The target is an acylphosphatase from a Chloroflexota bacterium.

Target sequence: MKIVSILINGKVQGVGFRAFVLGCANSRGLIGWVKNLRDGRVNIVAGGSEHDLDVFLAAVKSGPPGSKVNHIIVDEVQYDERLNNGLQNFVVVGR

Starting antibody Fv, with heavy (H:) and light (L:) chains each numbered sequentially: VH: EVQLQQSGPELVQPGASVKISCKTSGYDFTTLFIHWVKQSHGKSLEWIGGIFPFNGGTSYKQSFKDKATLTVDKSSSTAYMELNSLTSEDSAVYYCATLPVNYWGQGTLVTVSA VL: DILLTQSPAILSVSPGERVSFSCRASQSVEKFLHWFQQRINGSPRLLIEYAKYLVSGIPSRFSGSGSGTDFTLTINSVESEDIADYYCQQIEGGIATFGSGTKLEIK

In silico complex, binder last:
């Protein structure tokens, strides 16, 4: 299982973006989470096969109506607290 | 298993309206777009519009803005498309789909005849 | 509005031949381009998503390539079950467009 941390800049809060991400992740059977950051970005941590993560990243770039994805940073990570503590689905974190 | 089950075929008079349902199951209804697609007999697929059930946001192809109305009912996980002022040019099979995700309804045949 | 132009309208080939389907977008759609198969009396079926990713369960003889404005679907060795209409489709920000389609016939 590969784990990636994704940071998304743009018009990505207040537009249903986290719900859209949840749908994209569930469609590929990914585990992980998505949250809004206080600086206006969206942070995603996703775990799955490399192929499923590549398709997921492409899907997230398309975004829901009213959104605009300006910049994405993707890093492979070795550890995430939620995933390493047994998270077995994909969830929206926070409000 | 994800399923999109559409309402049955409709035979209607010119000038009438029809409301097609698309009942979903097997996933979180609020997280995927529902798109509607027209296919006249022997012709290509034509996108009508889409609705995001999370917030009810809609987008329409310009030529369908005054023809189609998309709604959802979250409590029944069902999407609806209403077509108004029907003419013979509206006779077609209509699909609901979760695009680009690969879940399609079976299609609903609408026939408009005098 | 984005226009997707598919060519040719009809391909007629023998079993085992390699065939390519072309889709051209009127403006860049990056990689937000998908390929569907529709057999007679069937619902459309997704083959390739995001220009090049083969959908699970689709035979490996199908492949996709391209980005921006020019996209290709390829069947490496056509089989009789591949008789169908093929559509490209773009979707971004909840707005979608289908190409005009290419009919594949087997001699």
């Amino acid at each position: 299982m590969k784990i990636v941390s994704i940071l998304i800049n743009g018009k990505v809060q207040g537009v249903g973006f986290r719900a859209f991400v949840l749908g994209c992740a569930n469609s590929r059977g990914l585990i992980g989470w998505v949250k809004n950051l206080r600086d206006g970005r969206v942070n995603i941590v996703a775990g799955g096969s490399e192929h499923d993560l590549d398709v997921f990243l492409a899907a997230v770039k398309s975004g829901p109506p009213g959104s605009k994805v300006n910049h994405i940073i993707v890093d492979e990570v070795q550890y995430d607290e939620r995933l390493n503590n047994g998270l077995q689905n994909f969830v929206v974190v926070g409000r | 298993e994800v399923q999109l089950q559409q309402s049955g075929p409709e035979l209607v008079q010119p000038g009438a309206s029809v409301k097609i349902s698309c009942k979903t199951s097997g996933y979180d209804f609020t997280t995927l777009f529902i798109h509607w697609v027209k296919q006249s007999h022997g012709k290509s697929l034509e996108w009508i519009g889409g609705i995001f059930p999370f917030n009810g946001g809609t987008s329409y192809k310009q030529s369908f803005k005054d023809k189609a109305t998309l709604t959802v009912d979250k409590s029944s996980s069902t999407a609806y498309m209403e077509l108004n002022s029907l003419t013979s040019e509206d006779s077609a099979v209509y699909y609901c789909a979760t695009l680009p995700v690969n879940y399609w309804g079976q299609g609903t045949l609408v026939t408009v005849s005098a | 509005d984005i226009l997707l132009t598919q060519s040719p309208a009809i391909l007629s080939v023998s079993p085992g031949e390699r065939v390519s389907f072309s889709c051209r977008a009127s403006q860049s759609v990056e990689k937000f381009l998908h390929w569907f198969q529709q057999r007679i009396n069937g619902s459309p079926r997704l083959l390739i998503e995001y220009a090049k990713y083969l959908v699970s369960g689709i035979p490996s003889r199908f492949s996709g390539s391209g980005s921006g404005t020019d996209f290709t679907l390829t069947i490496n060795s056509v089989e009789s079950e591949d008789i169908a209409d093929y559509y490209c489709q773009q979707i971004e920000g909840g707005i979608a467009t289908f190409g005009s389609g290419t009919k594949l016939e087997i001699k």

All structures and binding effects described here are predicted by computation, and none has been measured.

Q: In the starting design, our current lead, H:Phe54 in CDR-H2 rests on target Gly16 and Ala19, while framework residue L:Glu49 salt-bridges target Arg28 and touches Val55. Is H:F54L/L:E49M predicted to engage the target more strongly?

A: No, far less strongly, and the candidate cannot be placed reliably on the target. Losing the charge pair, the aromatic ring or both could be responsible.

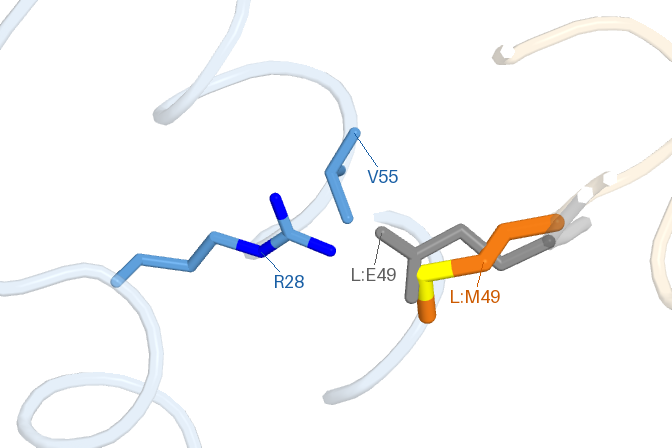
L:E49M beside target Arg28 and Val55, with the old side chain gray, the new one orange and target residues blue. Each close-up shows one of several predicted models, with close polar atoms joined by dashes; the text follows the consensus of the predictions, so the two can differ.

Q: H:Thr31 in CDR-H1 lies against Leu22 and Gly23 on a target helix. True or false: H:T31V is predicted to bind less tightly than the current lead.

A: False; it is predicted to bind more tightly and becomes the current lead. Valine keeps both contacts and adds target Ala19. Trading a hydroxyl for a methyl probably suits this nonpolar patch.

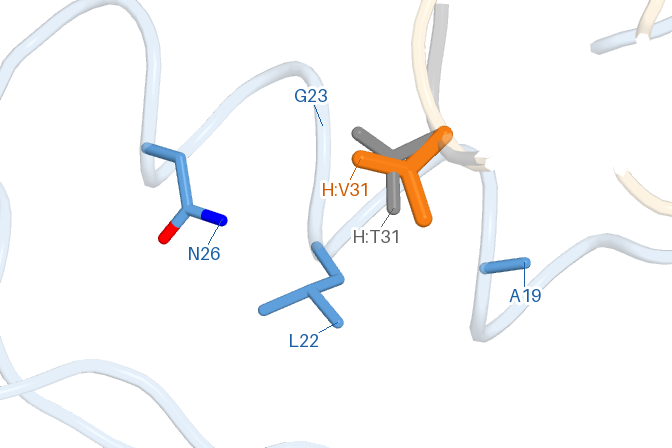
H:T31V with target Ala19, Leu22, Gly23 and Asn26.

Q: H:Ser59 in CDR-H2 grazes Pro65 in a target loop. Which word fits the predicted binding of H:S59I, stronger or weaker?

A: Weaker. Isoleucine sits more fully against Pro65, but H:Phe33 loses target Phe20. The added bulk may shift neighboring contacts.

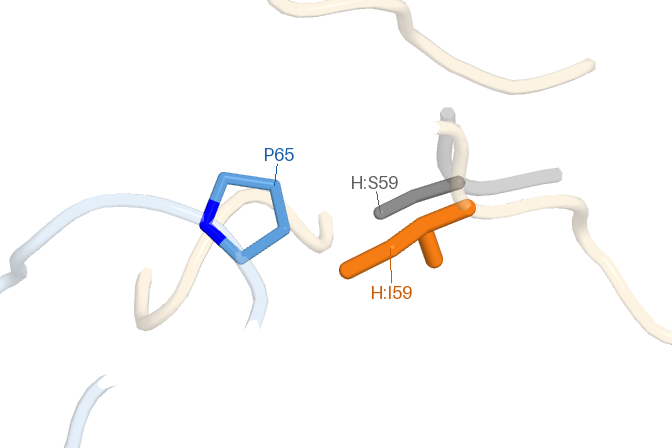
H:S59I with target Pro65.

Q: L:Tyr50 in CDR-L2 covers Val55, Ala58 and Ala59 on a second target helix, and L:Gly94 in CDR-L3 brushes target Gly63 and Pro65. Imagine the current lead with L:Y50F/L:G94L. How would its predicted affinity compare?

A: It would be far lower, with no dependable model of the complex. The missing hydroxyl could matter, or leucine could crowd the target loop.

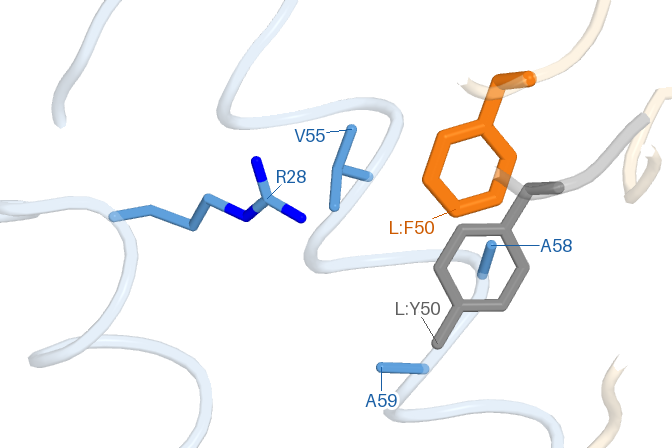
L:Y50F with target Arg28, Val55, Ala58 and Ala59.

Q: L:G94S changes only that glycine skimming target Gly63 and Pro65. Statement: it would impair predicted recognition. True?

A: True, the modelled recognition is impaired. Serine contacts target Pro65, but neighboring L:Gly93 loses its backbone hydrogen bond to target Gly63. Even a small side chain seems to disturb the fit between the loops.

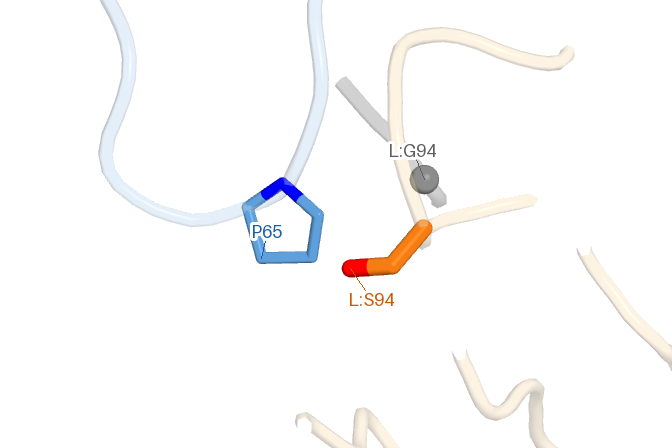
L:G94S with target Pro65.

Q: L:Ile91 in CDR-L3 makes only glancing contact with target Ser62. Is L:I91Q expected to engage the target more strongly?

A: No, about as strongly, so the current lead stays. Glutamine is just as marginal a neighbor of Ser62, which may explain why its polarity matters little.

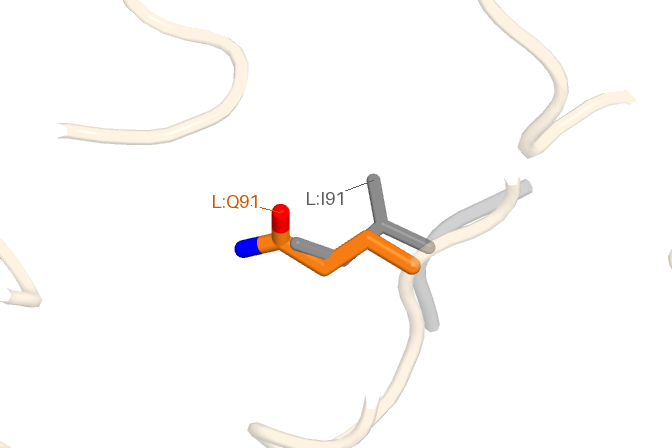
L:I91Q, with no target residue close enough to draw.

Q: L:Tyr50 lies across target Val55, Ala58 and Ala59, and the L:Gly93 backbone hydrogen-bonds to those of target Ser62 and Gly63. True or false: L:Y50R/L:G93E is predicted to bind less tightly than the current lead.

A: True, far less tightly, and the model settles on no trustworthy arrangement. Arginine may be a poor match for a nonpolar patch near target Arg28, while glutamate may disrupt the backbone pairing. Their effects cannot be separated.

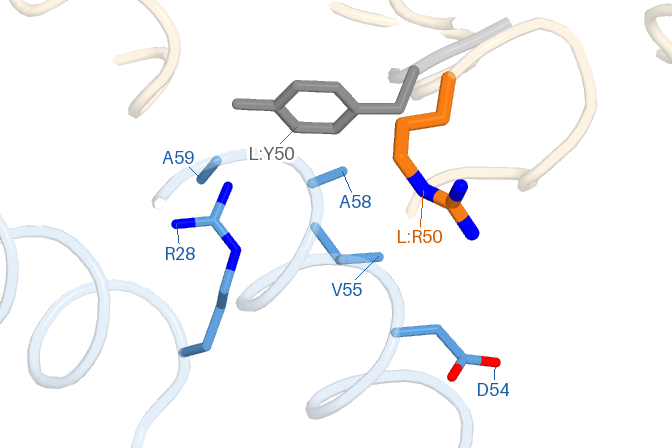
L:Y50R laid onto the earlier design's pose, with target Arg28, Asp54, Val55, Ala58 and Ala59.

Q: H:Phe54 covers target Gly16 and Ala19, and L:Leu54 in CDR-L2 just reaches target His51. Pick the word for the predicted binding of H:F54S/L:L54D: stronger or weaker?

A: Weaker. Serine retains only a faint contact with Ala19, and aspartate remains at the edge of His51. Lost nonpolar coverage is a plausible cause, though the aspartate may contribute.

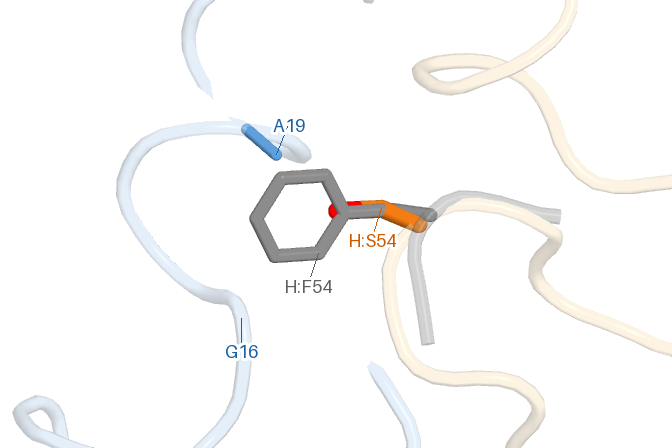
H:F54S with target Gly16 and Ala19.

Q: H:Ser59 lightly meets target Pro65, and L:Phe32 in CDR-L1 leans on target Lys61 and Ser62. Picture a candidate differing only by H:S59L/L:F32Y. How would its computed affinity compare?

A: It would be lower. Leucine contacts Pro65, tyrosine moves to target Ala58, and L:Tyr53 gains a hydrogen bond to target Asp54. However, L:Gly93 loses its bond to target Gly63, suggesting that the new contacts come at the expense of the loop pairing.

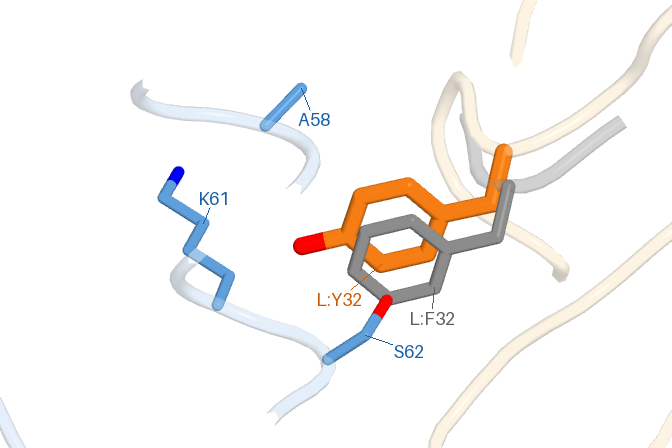
L:F32Y with target Ala58, Lys61 and Ser62.

Q: L:Tyr53 in CDR-L2 spans target His51, Asp54 and Val55. Statement: L:Y53E would impair predicted recognition. True?

A: True, and the predicted loss is large. Glutamate hydrogen-bonds to His51 and still touches Val55, and L:Phe32 gains target Ala58. But the Asp54 contact disappears, and L:Glu49 loses Val55. Removing a broad ring and putting a negative charge near Asp54 probably outweighs the new bond.

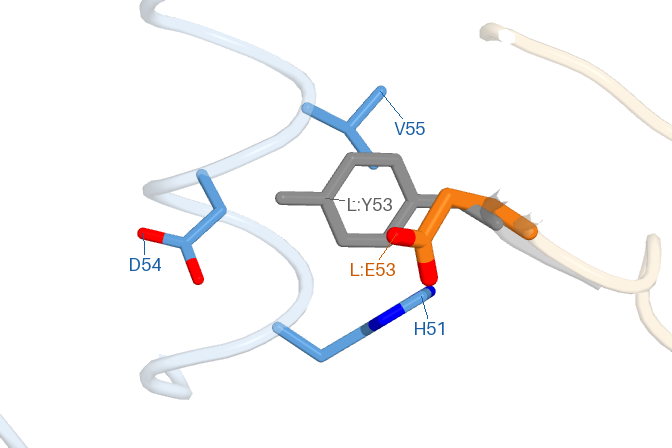
L:Y53E with target His51, Asp54 and Val55.

Q: L:Gly93 pairs with the backbone of target Ser62 and Gly63, while L:Gly94 skims target Gly63 and Pro65. Will L:G93F/L:G94S strengthen the modelled binding?

A: No, the modelled binding weakens. Phenylalanine reaches target Phe20 and Ala59 and serine meets Pro65, but the backbone bonds vanish and L:Phe32 loses target Lys61. L:G94S was unfavorable alone, so the phenylalanine's share is unclear.

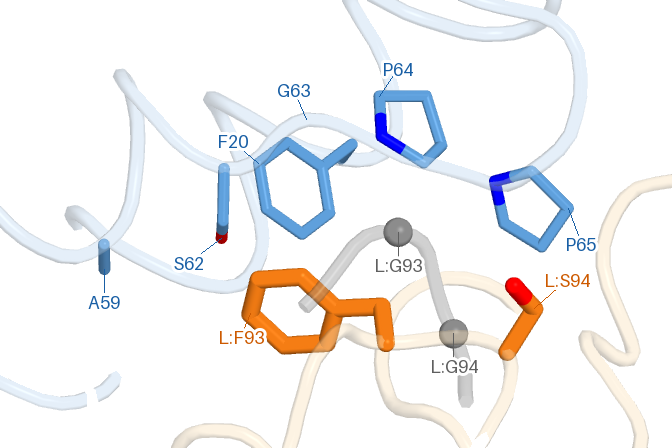
L:G93F/L:G94S with target Phe20, Ala59 and the stretch from Ser62 to Pro65.

Q: L:Lys31 in CDR-L1 has no lasting target contact, and L:Glu92 in CDR-L3 rests against target Ser62. True or false: L:K31E/L:E92R is predicted to bind less tightly than the current lead.

A: False; predicted binding is tighter, and this candidate becomes the current lead. Glutamate forms a salt bridge with target Lys61, while arginine keeps the Ser62 contact. The new charge pair is a likely explanation, although neither mutation is tested alone.

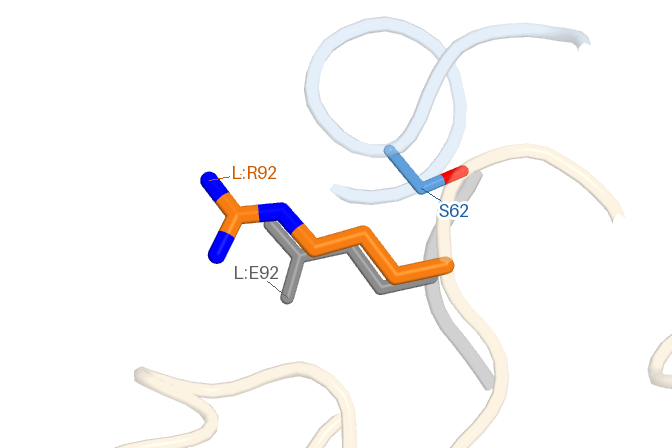
L:E92R with target Ser62.

Q: H:Phe33 in CDR-H1 contacts target Phe20, Pro64 and Pro65, and H:Phe54 contacts target Gly16 and Ala19. Is the predicted binding of H:F33S/H:F54M stronger or weaker?

A: Weaker. Serine only grazes Pro65, and methionine keeps just Ala19. Removing both rings probably leaves too much of this nonpolar surface uncovered.

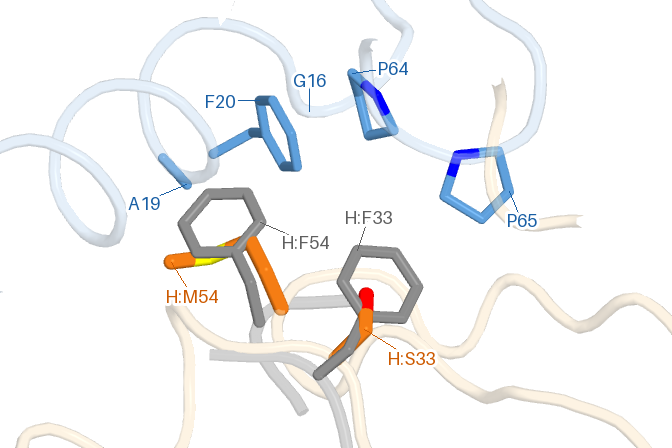
H:F33S/H:F54M with target Gly16, Ala19, Phe20, Pro64 and Pro65.

Q: H:Pro53 in CDR-H2 makes no consistent target contact, and L:Gly93 bonds to the backbone of target Ser62 and Gly63. Imagine adding H:P53A/L:G93S to the current lead. How would predicted affinity compare?

A: It would be higher, making this the current lead. Serine preserves both bonds and adds one to the backbone of target Ser67, while alanine stays off the target. H:Tyr27 gains hydrogen bonds to the backbone of target Gly23 and Ser27, and H:Phe52 gains target Pro64. Meanwhile H:Val31, H:Leu32 and H:Phe33 lose target Ala19, Gly23 and Phe20, respectively. The benefit could come from the serine's bond, a resettled heavy chain or both.

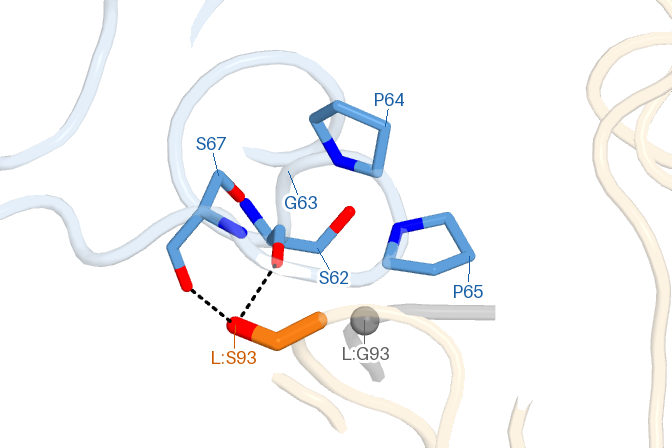
L:G93S with target Ser62, Gly63, Pro64, Pro65 and Ser67.

Q: L:Gly94 now brushes target Gly63, Pro64 and Pro65. Statement: L:G94F would impair predicted recognition. True?

A: True, the computed recognition is greatly impaired. The ring presses against all three residues, but L:Ser93 loses its backbone bond to target Ser62, L:Arg92 loses Ser62 too, and H:Pro100 loses target Ser27. As with serine here, a side chain appears to push the loops out of alignment.

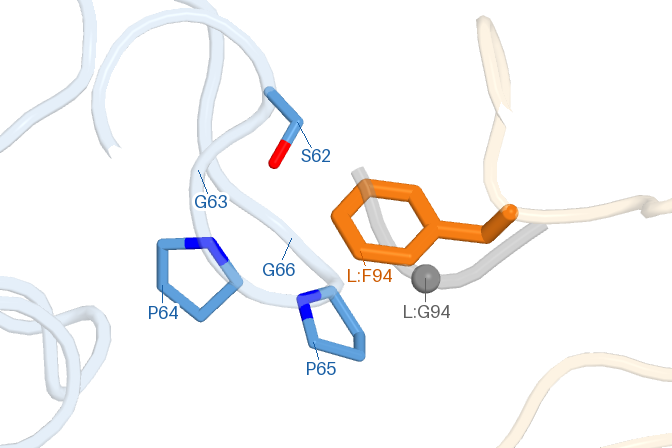
L:G94F with the target stretch from Ser62 to Gly66.

Q: H:Phe54 sits over target Gly16 and Ala19, and L:Tyr53 over target His51, Asp54 and Val55. Is H:F54G/L:Y53F predicted to engage the target more strongly?

A: No, less strongly. L:Phe53 keeps all three contacts, whereas H:Gly54 holds none and H:Phe52 loses target Pro64. This points toward the missing heavy-chain ring, without excluding a role for the tyrosine hydroxyl.

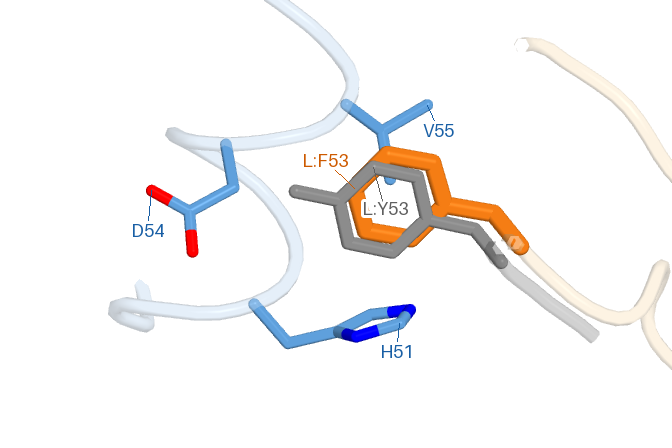
L:Y53F with target His51, Asp54 and Val55.

The best design overall carries H:T31V/H:P53A/L:K31E/L:E92R/L:G93S and is predicted to bind far better than the start, with a confidently modelled interface.

Final sequence: VH: EVQLQQSGPELVQPGASVKISCKTSGYDFTVLFIHWVKQSHGKSLEWIGGIFAFNGGTSYKQSFKDKATLTVDKSSSTAYMELNSLTSEDSAVYYCATLPVNYWGQGTLVTVSA VL: DILLTQSPAILSVSPGERVSFSCRASQSVEEFLHWFQQRINGSPRLLIEYAKYLVSGIPSRFSGSGSGTDFTLTINSVESEDIADYYCQQIRSGIATFGSGTKLEIK

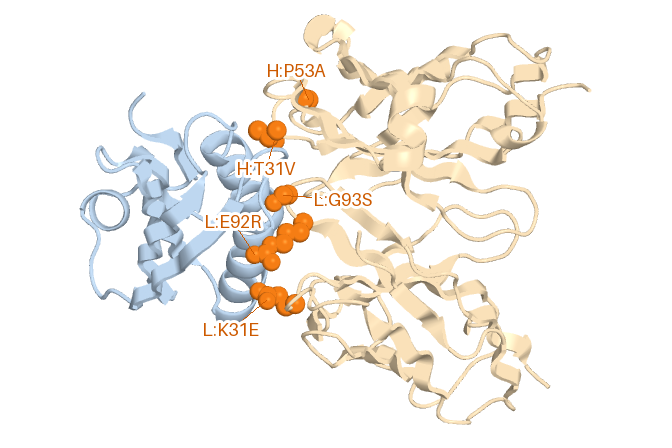
The whole final complex, with the target pale blue, the binder pale orange and side chains that differ from the start as orange spheres.

The predictions favor nonpolar coverage of both target helices. Around the first, H:Val31 meets target Leu22 and Gly23, H:Pro100 and H:Val101 meet target Ser27, and H:Tyr27 bonds to the helix backbone. The rings of H:Phe33, H:Phe52 and H:Phe54 together cover target Gly16, Ala19, Phe20, Pro64 and Pro65. Along the second helix, the favored residues are the aromatic L:Phe32, L:Tyr50 and L:Tyr53, with acidic L:Glu49 and L:Glu31 facing target Arg28 and Lys61. Many of these preferences rest on modelled contacts or paired mutations, so their individual weights are uncertain.

At target Ser62 through Ser67, the predictions favor a close backbone fit, with small, polar L:Ser93 next to L:Gly94. They disfavor a side chain at L:Gly94, nonpolar bulk at H:Ser59, a negative charge in place of L:Tyr53 and removal of the contacting rings. On this target, an added contact tends not to improve predicted binding when it costs the backbone pairing.